How does a small helical protein grip a surface where oily side chains lie among charged ones? That is the problem posed by this target, a bacterial transcriptional activator domain-containing protein from the PVC group, whose mostly helical site mixes both kinds. All structures and binding changes described here come from computation, and none has been checked by experiment.

The target sequence, possibly one domain of the protein, is: MKTRTKRTARRPERIEIAFLEALRKRCPDDDQILEALGDLYTRTGRYEDGLKVDLALVQQRPREDRVWYNLACSYALVGKTAEALNALERSVSMGYDDFDHISKDSDLDAIRRDPRFTDLMSRIQKNCDCPI

The starting design, a 64-residue minibinder, is: MSISEQLVEILIKKLLHNSPITSVQQLFNEIKKLVSDDDDDDDDDDEFNDFIFELAEKLFKKLQ

Every edit is made in the binder, and the residues it is said to touch are the target's. Each variant is compared with the parent sequence, the best design up to that point.

Should p.Val35Ile + p.Phe48His + p.Phe51Tyr be avoided? Val35 rests on target Phe19, Ala22 and Leu23, Phe48 on Ala18 and Phe19, and Phe51 on Arg11, Ile15, Glu16 and Phe19. Yes, predicted binding drops. Ile35 keeps its partners and Tyr51 keeps all but Arg11, while His48 only grazes Ile15 and Phe19. The smaller, more polar histidine may cover this oily patch poorly, though its effect is not isolated.

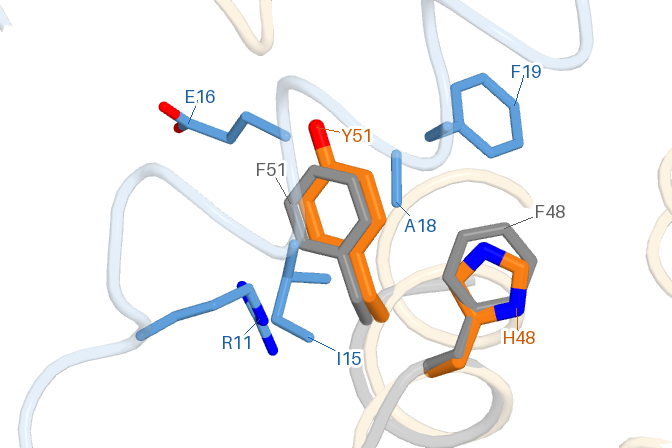
Binder edits p.Phe51Tyr + p.Phe48His beside target Arg11, Ile15, Glu16, Ala18 and Phe19, with old side chains gray, new ones orange and target residues blue. Each close-up shows one of several predicted models, with close polar atoms joined by dashes; the discussion ignores those that don't recur across predictions.

How would p.Gln6Arg + p.Leu7Ile + p.Phe48Tyr change the interaction with the target? Gln6 brushes target Ala36, Leu7 lies against Phe19 and Leu20, and Phe48 covers Ala18 and Phe19. It is predicted to strengthen it, and this variant becomes the parent sequence. Ile7 and Tyr48 preserve the old contacts, while Arg6 lies along Ala36 and forms a salt bridge with Asp39. That charge pair is a plausible contributor, but the three edits share the credit.

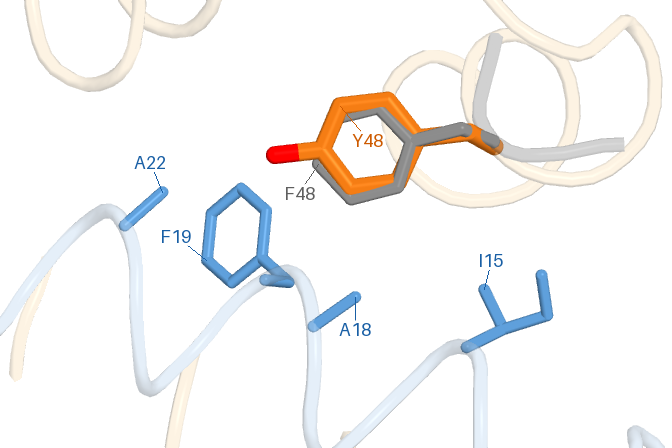
Binder edit p.Phe48Tyr with target Ile15, Ala18, Phe19 and Ala22.

Is p.Asp37Glu + p.Glu54Asn affinity-enhancing, affinity-reducing or neutral? Asp37, in a binder loop, pairs with target Lys25, and Glu54 has no lasting partner in the parent sequence. It is predicted to be neutral and is not kept. Neither new residue holds a steady contact, and binder Arg6 now sits near the like charge of target Arg43. The Lys25 bridge seems dispensable, perhaps because water competes well for such charges.

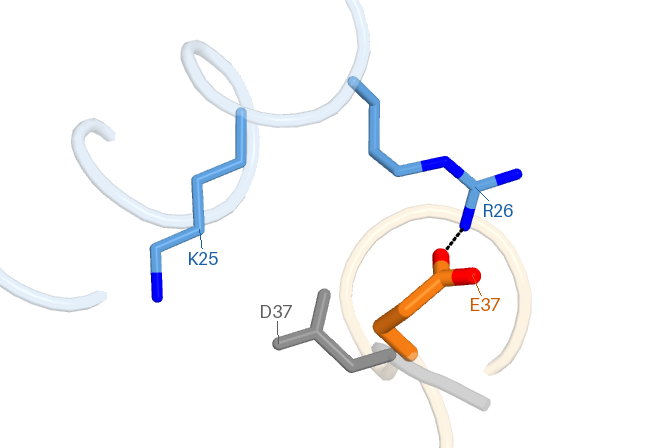
Binder edit p.Asp37Glu with target Lys25 and Arg26.

Should p.Phe51Ala + p.Ile52Val + p.Leu55Glu be avoided? All three original residues, in the binder's third helix, press on target Phe19, and Phe51 also reaches Ile15 and Glu16. Yes, predicted binding falls steeply. The variant cannot be placed reliably on the target, so its contacts are unknown. Shrinking two side chains and charging a third probably dismantles the nonpolar cover around Phe19.

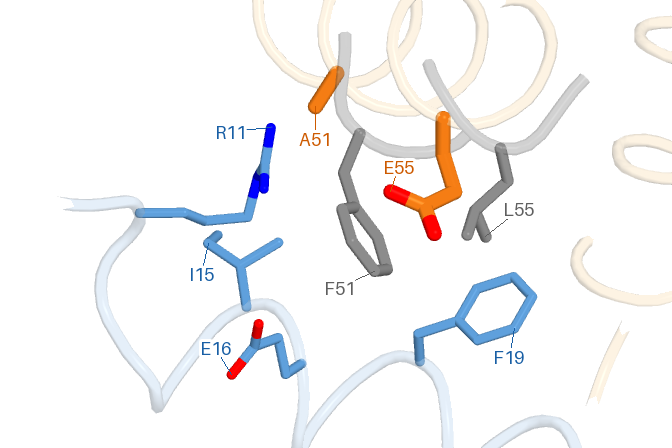
Binder edits p.Phe51Ala + p.Leu55Glu, laid onto the parent sequence's pose, with target Arg11, Ile15, Glu16 and Phe19.

How would p.Ile3Met + p.Ser4Val alter the interaction? Ile3 touches target Glu16 and Leu40, and Ser4 skims Glu16. It is expected to strengthen it, and both edits pass into the parent sequence. Met3 adds Ala36 to its partners, Val4 still only skims Glu16, and binder Arg6 lies near target Arg43. A flexible methionine may fill this spot well, or valine may help in a way the contacts do not reveal.

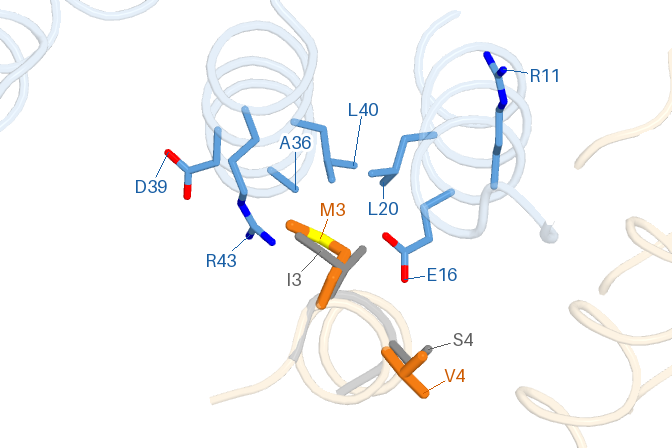
Binder edits p.Ile3Met + p.Ser4Val with target Arg11, Glu16, Leu20, Ala36, Asp39, Leu40 and Arg43.

Does p.Met3Glu + p.Leu11Thr + p.Lys14Asn enhance affinity, reduce it or leave it alone? Met3 contacts target Glu16, Ala36 and Leu40, Leu11 contacts Phe19, and Lys14 leans on Cys27 while pairing with Asp30. It sharply reduces predicted affinity. Glu3 and Asn14 find no stable partners, Thr11 grazes Leu23 and Cys27, and the binder shifts, parting its Arg6 from target Asp39. Lost nonpolar surface is a likely cause, perhaps compounded by an acid near Glu16.

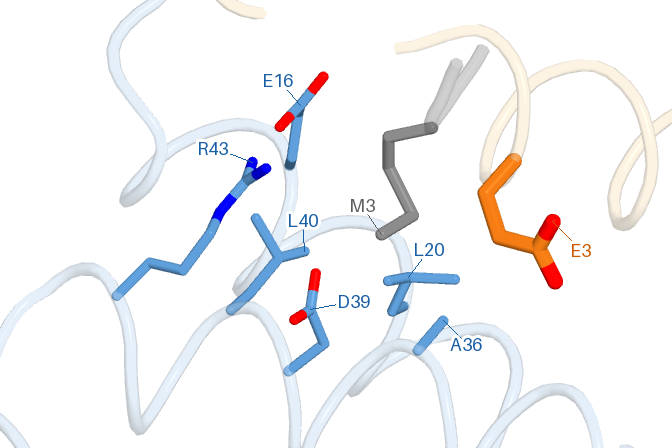
Binder edit p.Met3Glu with target Glu16, Leu20, Ala36, Asp39, Leu40 and Arg43.

Should p.Met3Ile + p.Lys13Arg + p.Lys14Leu be avoided? Met3 spans target Glu16, Ala36 and Leu40, Lys13 hydrogen-bonds to Gln32, and Lys14 meets Cys27 and Asp30. Not necessarily; the prediction is neutral, so the parent sequence stands. Ile3 reaches the same three residues, suggesting that methionine is not special here. Leu14 keeps Cys27, while Arg13 holds Gln32 and takes over the Asp30 bridge, which may compensate.

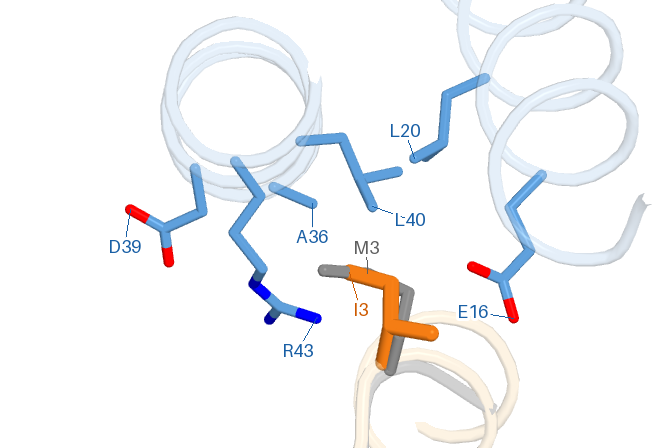
Binder edit p.Met3Ile with target Glu16, Leu20, Ala36, Asp39, Leu40 and Arg43.

How would p.Arg6His + p.Ile31Trp affect the interaction? Arg6 lies on target Ala36 and bridges to Asp39 near Arg43, while Ile31 touches Phe19. It is predicted to weaken it greatly. His6 keeps only Ala36, and Trp31 still meets Phe19. Binder Met3 loses Ala36, Lys13 its hydrogen bond to Gln32, and Lys14 its contact with Cys27. Beyond the missing salt bridge, bulky tryptophan may nudge the first helix out of place.

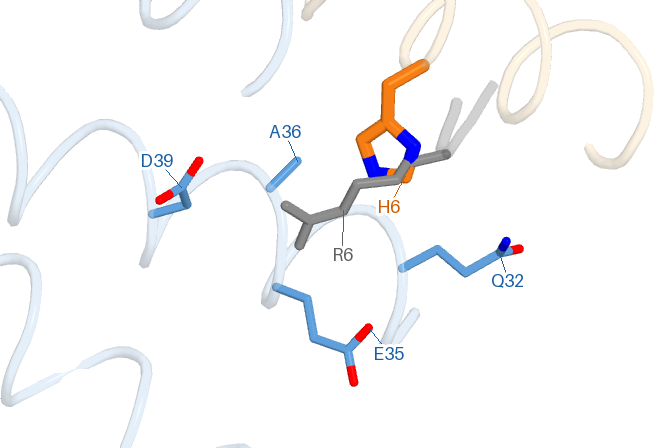
Binder edit p.Arg6His with target Gln32, Glu35, Ala36 and Asp39.

Would p.Lys14Leu + p.Asp44Lys count as affinity-enhancing, affinity-reducing or neutral? Lys14 engages target Cys27 and Asp30, whereas Asp44, in a loop, has no regular partner. It is computed to be neutral and is set aside. Leu14 stays on Cys27, Lys44 remains unengaged, and binder Lys13 picks up Asp30. Either of the two neighboring positions can apparently supply the positive charge.

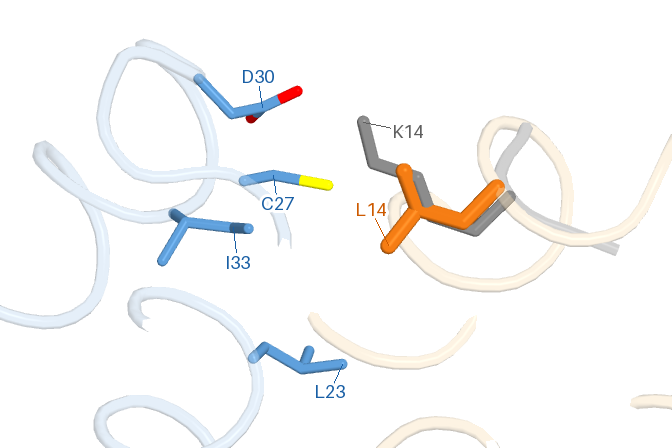
Binder edit p.Lys14Leu with target Leu23, Cys27, Asp30 and Ile33.

Should p.Lys13Arg + p.Lys14Leu + p.Glu47Asp be avoided? Lys13 bonds to target Gln32, Lys14 meets Cys27 and Asp30, and Glu47 pairs with Arg14 while resting on Ile15. Not necessarily; predicted binding is about the same, and the parent sequence is retained. Arg13 serves both Gln32 and Asp30, and Leu14 covers Cys27. The shorter Asp47 keeps Ile15 but loses target Arg14, so that bridge probably contributes little.

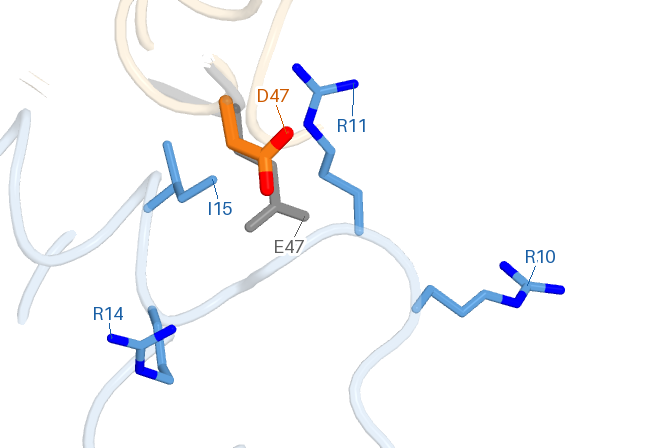
Binder edit p.Glu47Asp with target Arg10, Arg11, Arg14 and Ile15.

How would p.Leu34Ile + p.Phe51Asn change the interaction? Leu34 sits against target Leu23, with a backbone hydrogen bond to Arg26, and Phe51 covers Ile15, Glu16 and Phe19. It is expected to weaken it severely. No dependable binding arrangement emerges. This echoes the variant carrying Ala51 and suggests that the large ring matters, although isoleucine's branching close to the backbone could also disturb position 34.

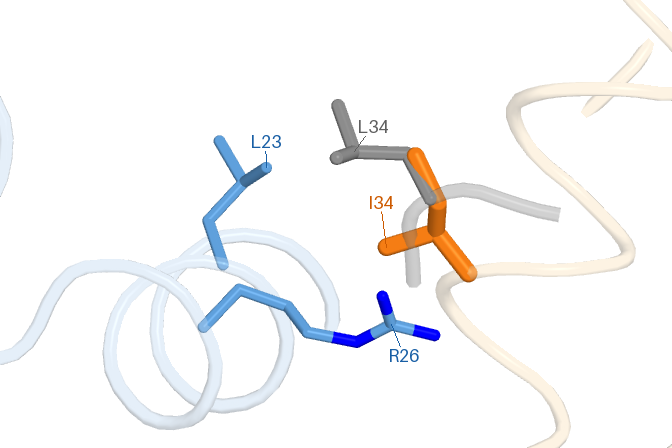
Binder edit p.Leu34Ile, laid onto the parent sequence's pose, with target Leu23 and Arg26.

Is p.Arg6Asp + p.Ile10Lys + p.Val35Ala affinity-enhancing, affinity-reducing or neutral? Arg6 engages target Ala36 and Asp39, Ile10 touches Gln32 and Ile33, and Val35 touches Phe19, Ala22 and Leu23. It is affinity-reducing in the prediction. The binder repositions, with Asp6 unpaired and Ala35 left only Phe19. Lys10 gains a salt bridge to Asp30 and a hydrogen bond to Gln32, which apparently cannot offset thinner packing and possible repulsion between Asp6 and target Asp39.

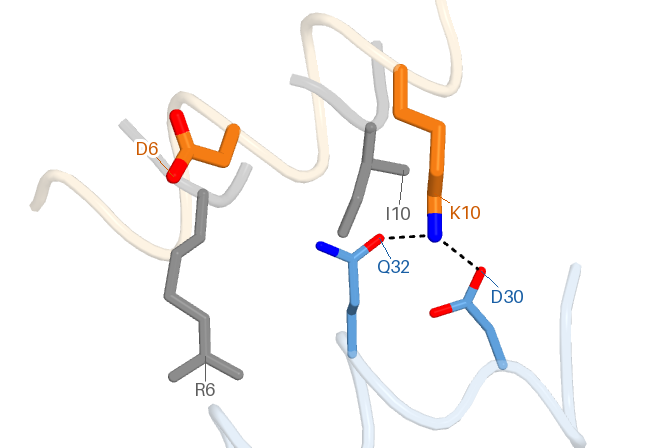
Binder edits p.Ile10Lys + p.Arg6Asp with target Asp30 and Gln32, the old binder laid onto the new pose.

Should p.Ile10Val + p.Asp37Met + p.Glu47Gln be avoided? Ile10 rests on target Gln32 and Ile33, Asp37 pairs with Lys25, and Glu47 meets Arg14 and Ile15. Yes, modelled binding declines. Met37 lies against Lys25 and Gln47 against Arg11 and Ile15, but Val10 loses its hold and the binder moves. Since both salt bridges were lost earlier at no evident cost, the shortened residue 10 is a reasonable suspect.

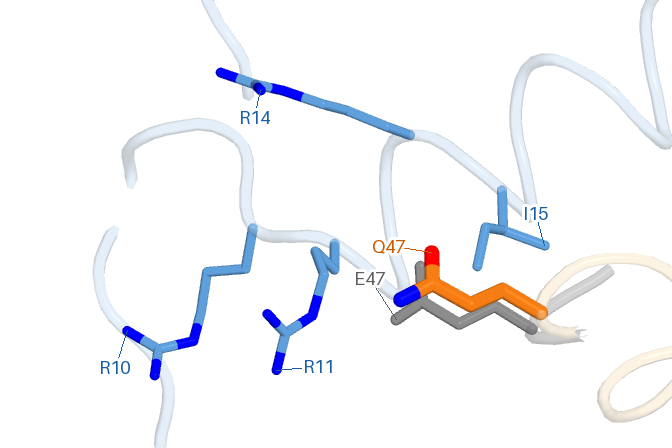
Binder edit p.Glu47Gln with target Arg10, Arg11, Arg14 and Ile15.

How would p.Arg6Asn + p.Lys14Asp + p.Glu47Ser alter the interaction? The original residues form salt bridges with target Asp39, Asp30 and Arg14, respectively. It is predicted to weaken it considerably. Asn6 and Asp14 make no lasting contacts, Ser47 just brushes Ile15, and the binder is displaced. Removing two positive charges and placing an acid near target Asp30 probably unsettles the first helix.

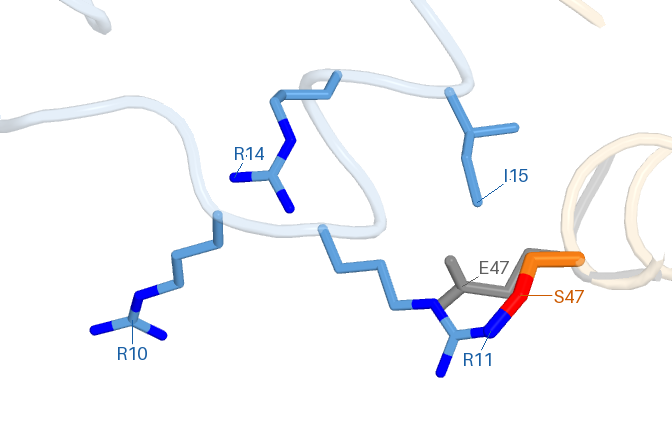
Binder edit p.Glu47Ser with target Arg10, Arg11, Arg14 and Ile15.

Does p.Met3Ser + p.Lys33Glu raise affinity, lower it or leave it unchanged? Met3 lies across target Glu16, Ala36 and Leu40, while Lys33 only skims Arg26. It lowers predicted affinity. Ser3 hydrogen-bonds to Glu16 but gives up the packing, and Glu33 remains marginal. One hydrogen bond seems a poor exchange for covering Ala36 and Leu40, even though binder Arg6 is no longer close to target Arg43.

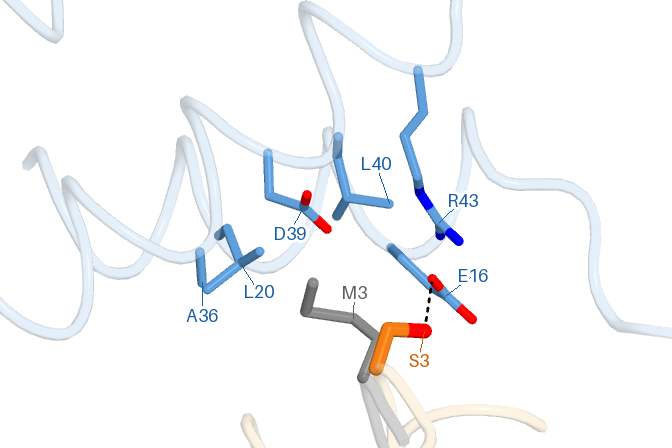
Binder edit p.Met3Ser with target Glu16, Leu20, Ala36, Asp39, Leu40 and Arg43.

Should p.Val35Asn + p.Phe51Tyr be avoided? Val35 contacts target Phe19, Ala22 and Leu23, and Phe51 contacts Ile15, Glu16 and Phe19. Yes, expected binding drops a long way. Tyr51 retains its partners, but Asn35 keeps only Phe19, and the binder slides, pulling its Met3 off Glu16 and Leu40. A polar amide likely suits this oily spot badly. Tyrosine is not cleared, however, since both variants carrying it at 51 fare worse.

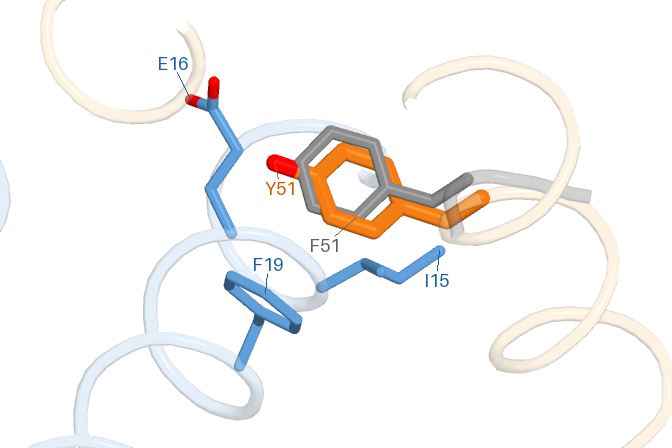
Binder edit p.Phe51Tyr with target Ile15, Glu16 and Phe19.

How would p.Ile10Thr + p.Lys14Glu + p.Leu34Lys affect the interaction? Ile10 touches target Gln32 and Ile33, Lys14 meets Cys27 and Asp30, and Leu34 engages Leu23 and Arg26. It is computed to weaken it drastically. The binder shifts, and Thr10 and Glu14 have no steady partners. Lys34 loses Leu23 but keeps the Arg26 hydrogen bond, which uses the backbone. Lost packing and like charges near target Asp30 and Arg26 may all contribute.

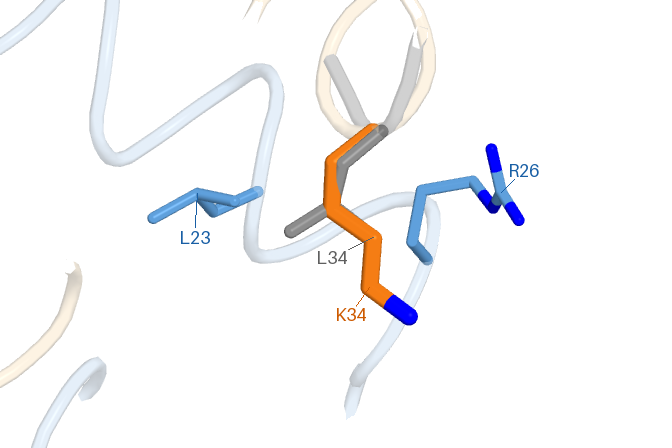
Binder edit p.Leu34Lys with target Leu23 and Arg26.

Is p.Lys13Pro + p.Ile31Met + p.Asp37Leu affinity-enhancing, affinity-reducing or neutral? Lys13 bonds to target Gln32, Ile31 rests on Phe19, and Asp37 pairs with Lys25. It is predicted to be affinity-reducing. In an altered pose, Pro13 loses Gln32, Met31 hardly reaches Phe19, and Leu37 settles on Ala18. Proline lacks the backbone hydrogen that a helix uses for bonding, so it may distort the first helix, while looser packing on Phe19 could add to the loss.

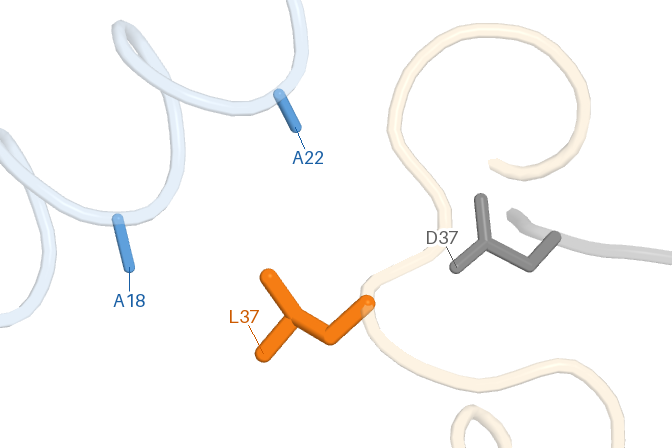
Binder edit p.Asp37Leu with target Ala18 and Ala22, the old binder laid onto the new pose.

The best design overall carries p.Ile3Met + p.Ser4Val + p.Gln6Arg + p.Leu7Ile + p.Phe48Tyr. Its interface is modelled with confidence, and it is predicted to bind better than the starting design.

Its sequence is: MSMVERIVEILIKKLLHNSPITSVQQLFNEIKKLVSDDDDDDDDDDEYNDFIFELAEKLFKKLQ

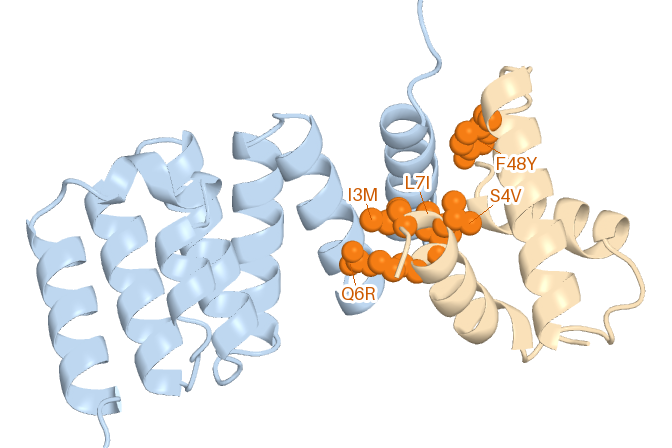
The whole final complex, with the target pale blue, the binder pale orange and side chains that differ from the start as orange spheres.

The predictions favor, above all, a nonpolar enclosure for target Phe19, built from binder Ile7, Leu11, Ile31, Val35, Tyr48, Phe51, Ile52 and Leu55. They favor phenylalanine at 51, tyrosine or phenylalanine at 48, and Leu34 and Val35 over target Leu23. Along the first helix, they favor methionine or isoleucine at 3 against target Ala36 and Leu40, and isoleucine at 10 against Gln32 and Ile33.

Around that core, they favor arginine at binder position 6 for target Asp39, and a positive residue at 13 or 14 for Asp30, with leucine acceptable at 14. The salt bridges from binder positions 37 and 47 look optional. Although these edits were never tested singly, the predictions argue against small or polar replacements in the core, acids at 3, 6 or 14, tryptophan at 31 and proline at 13.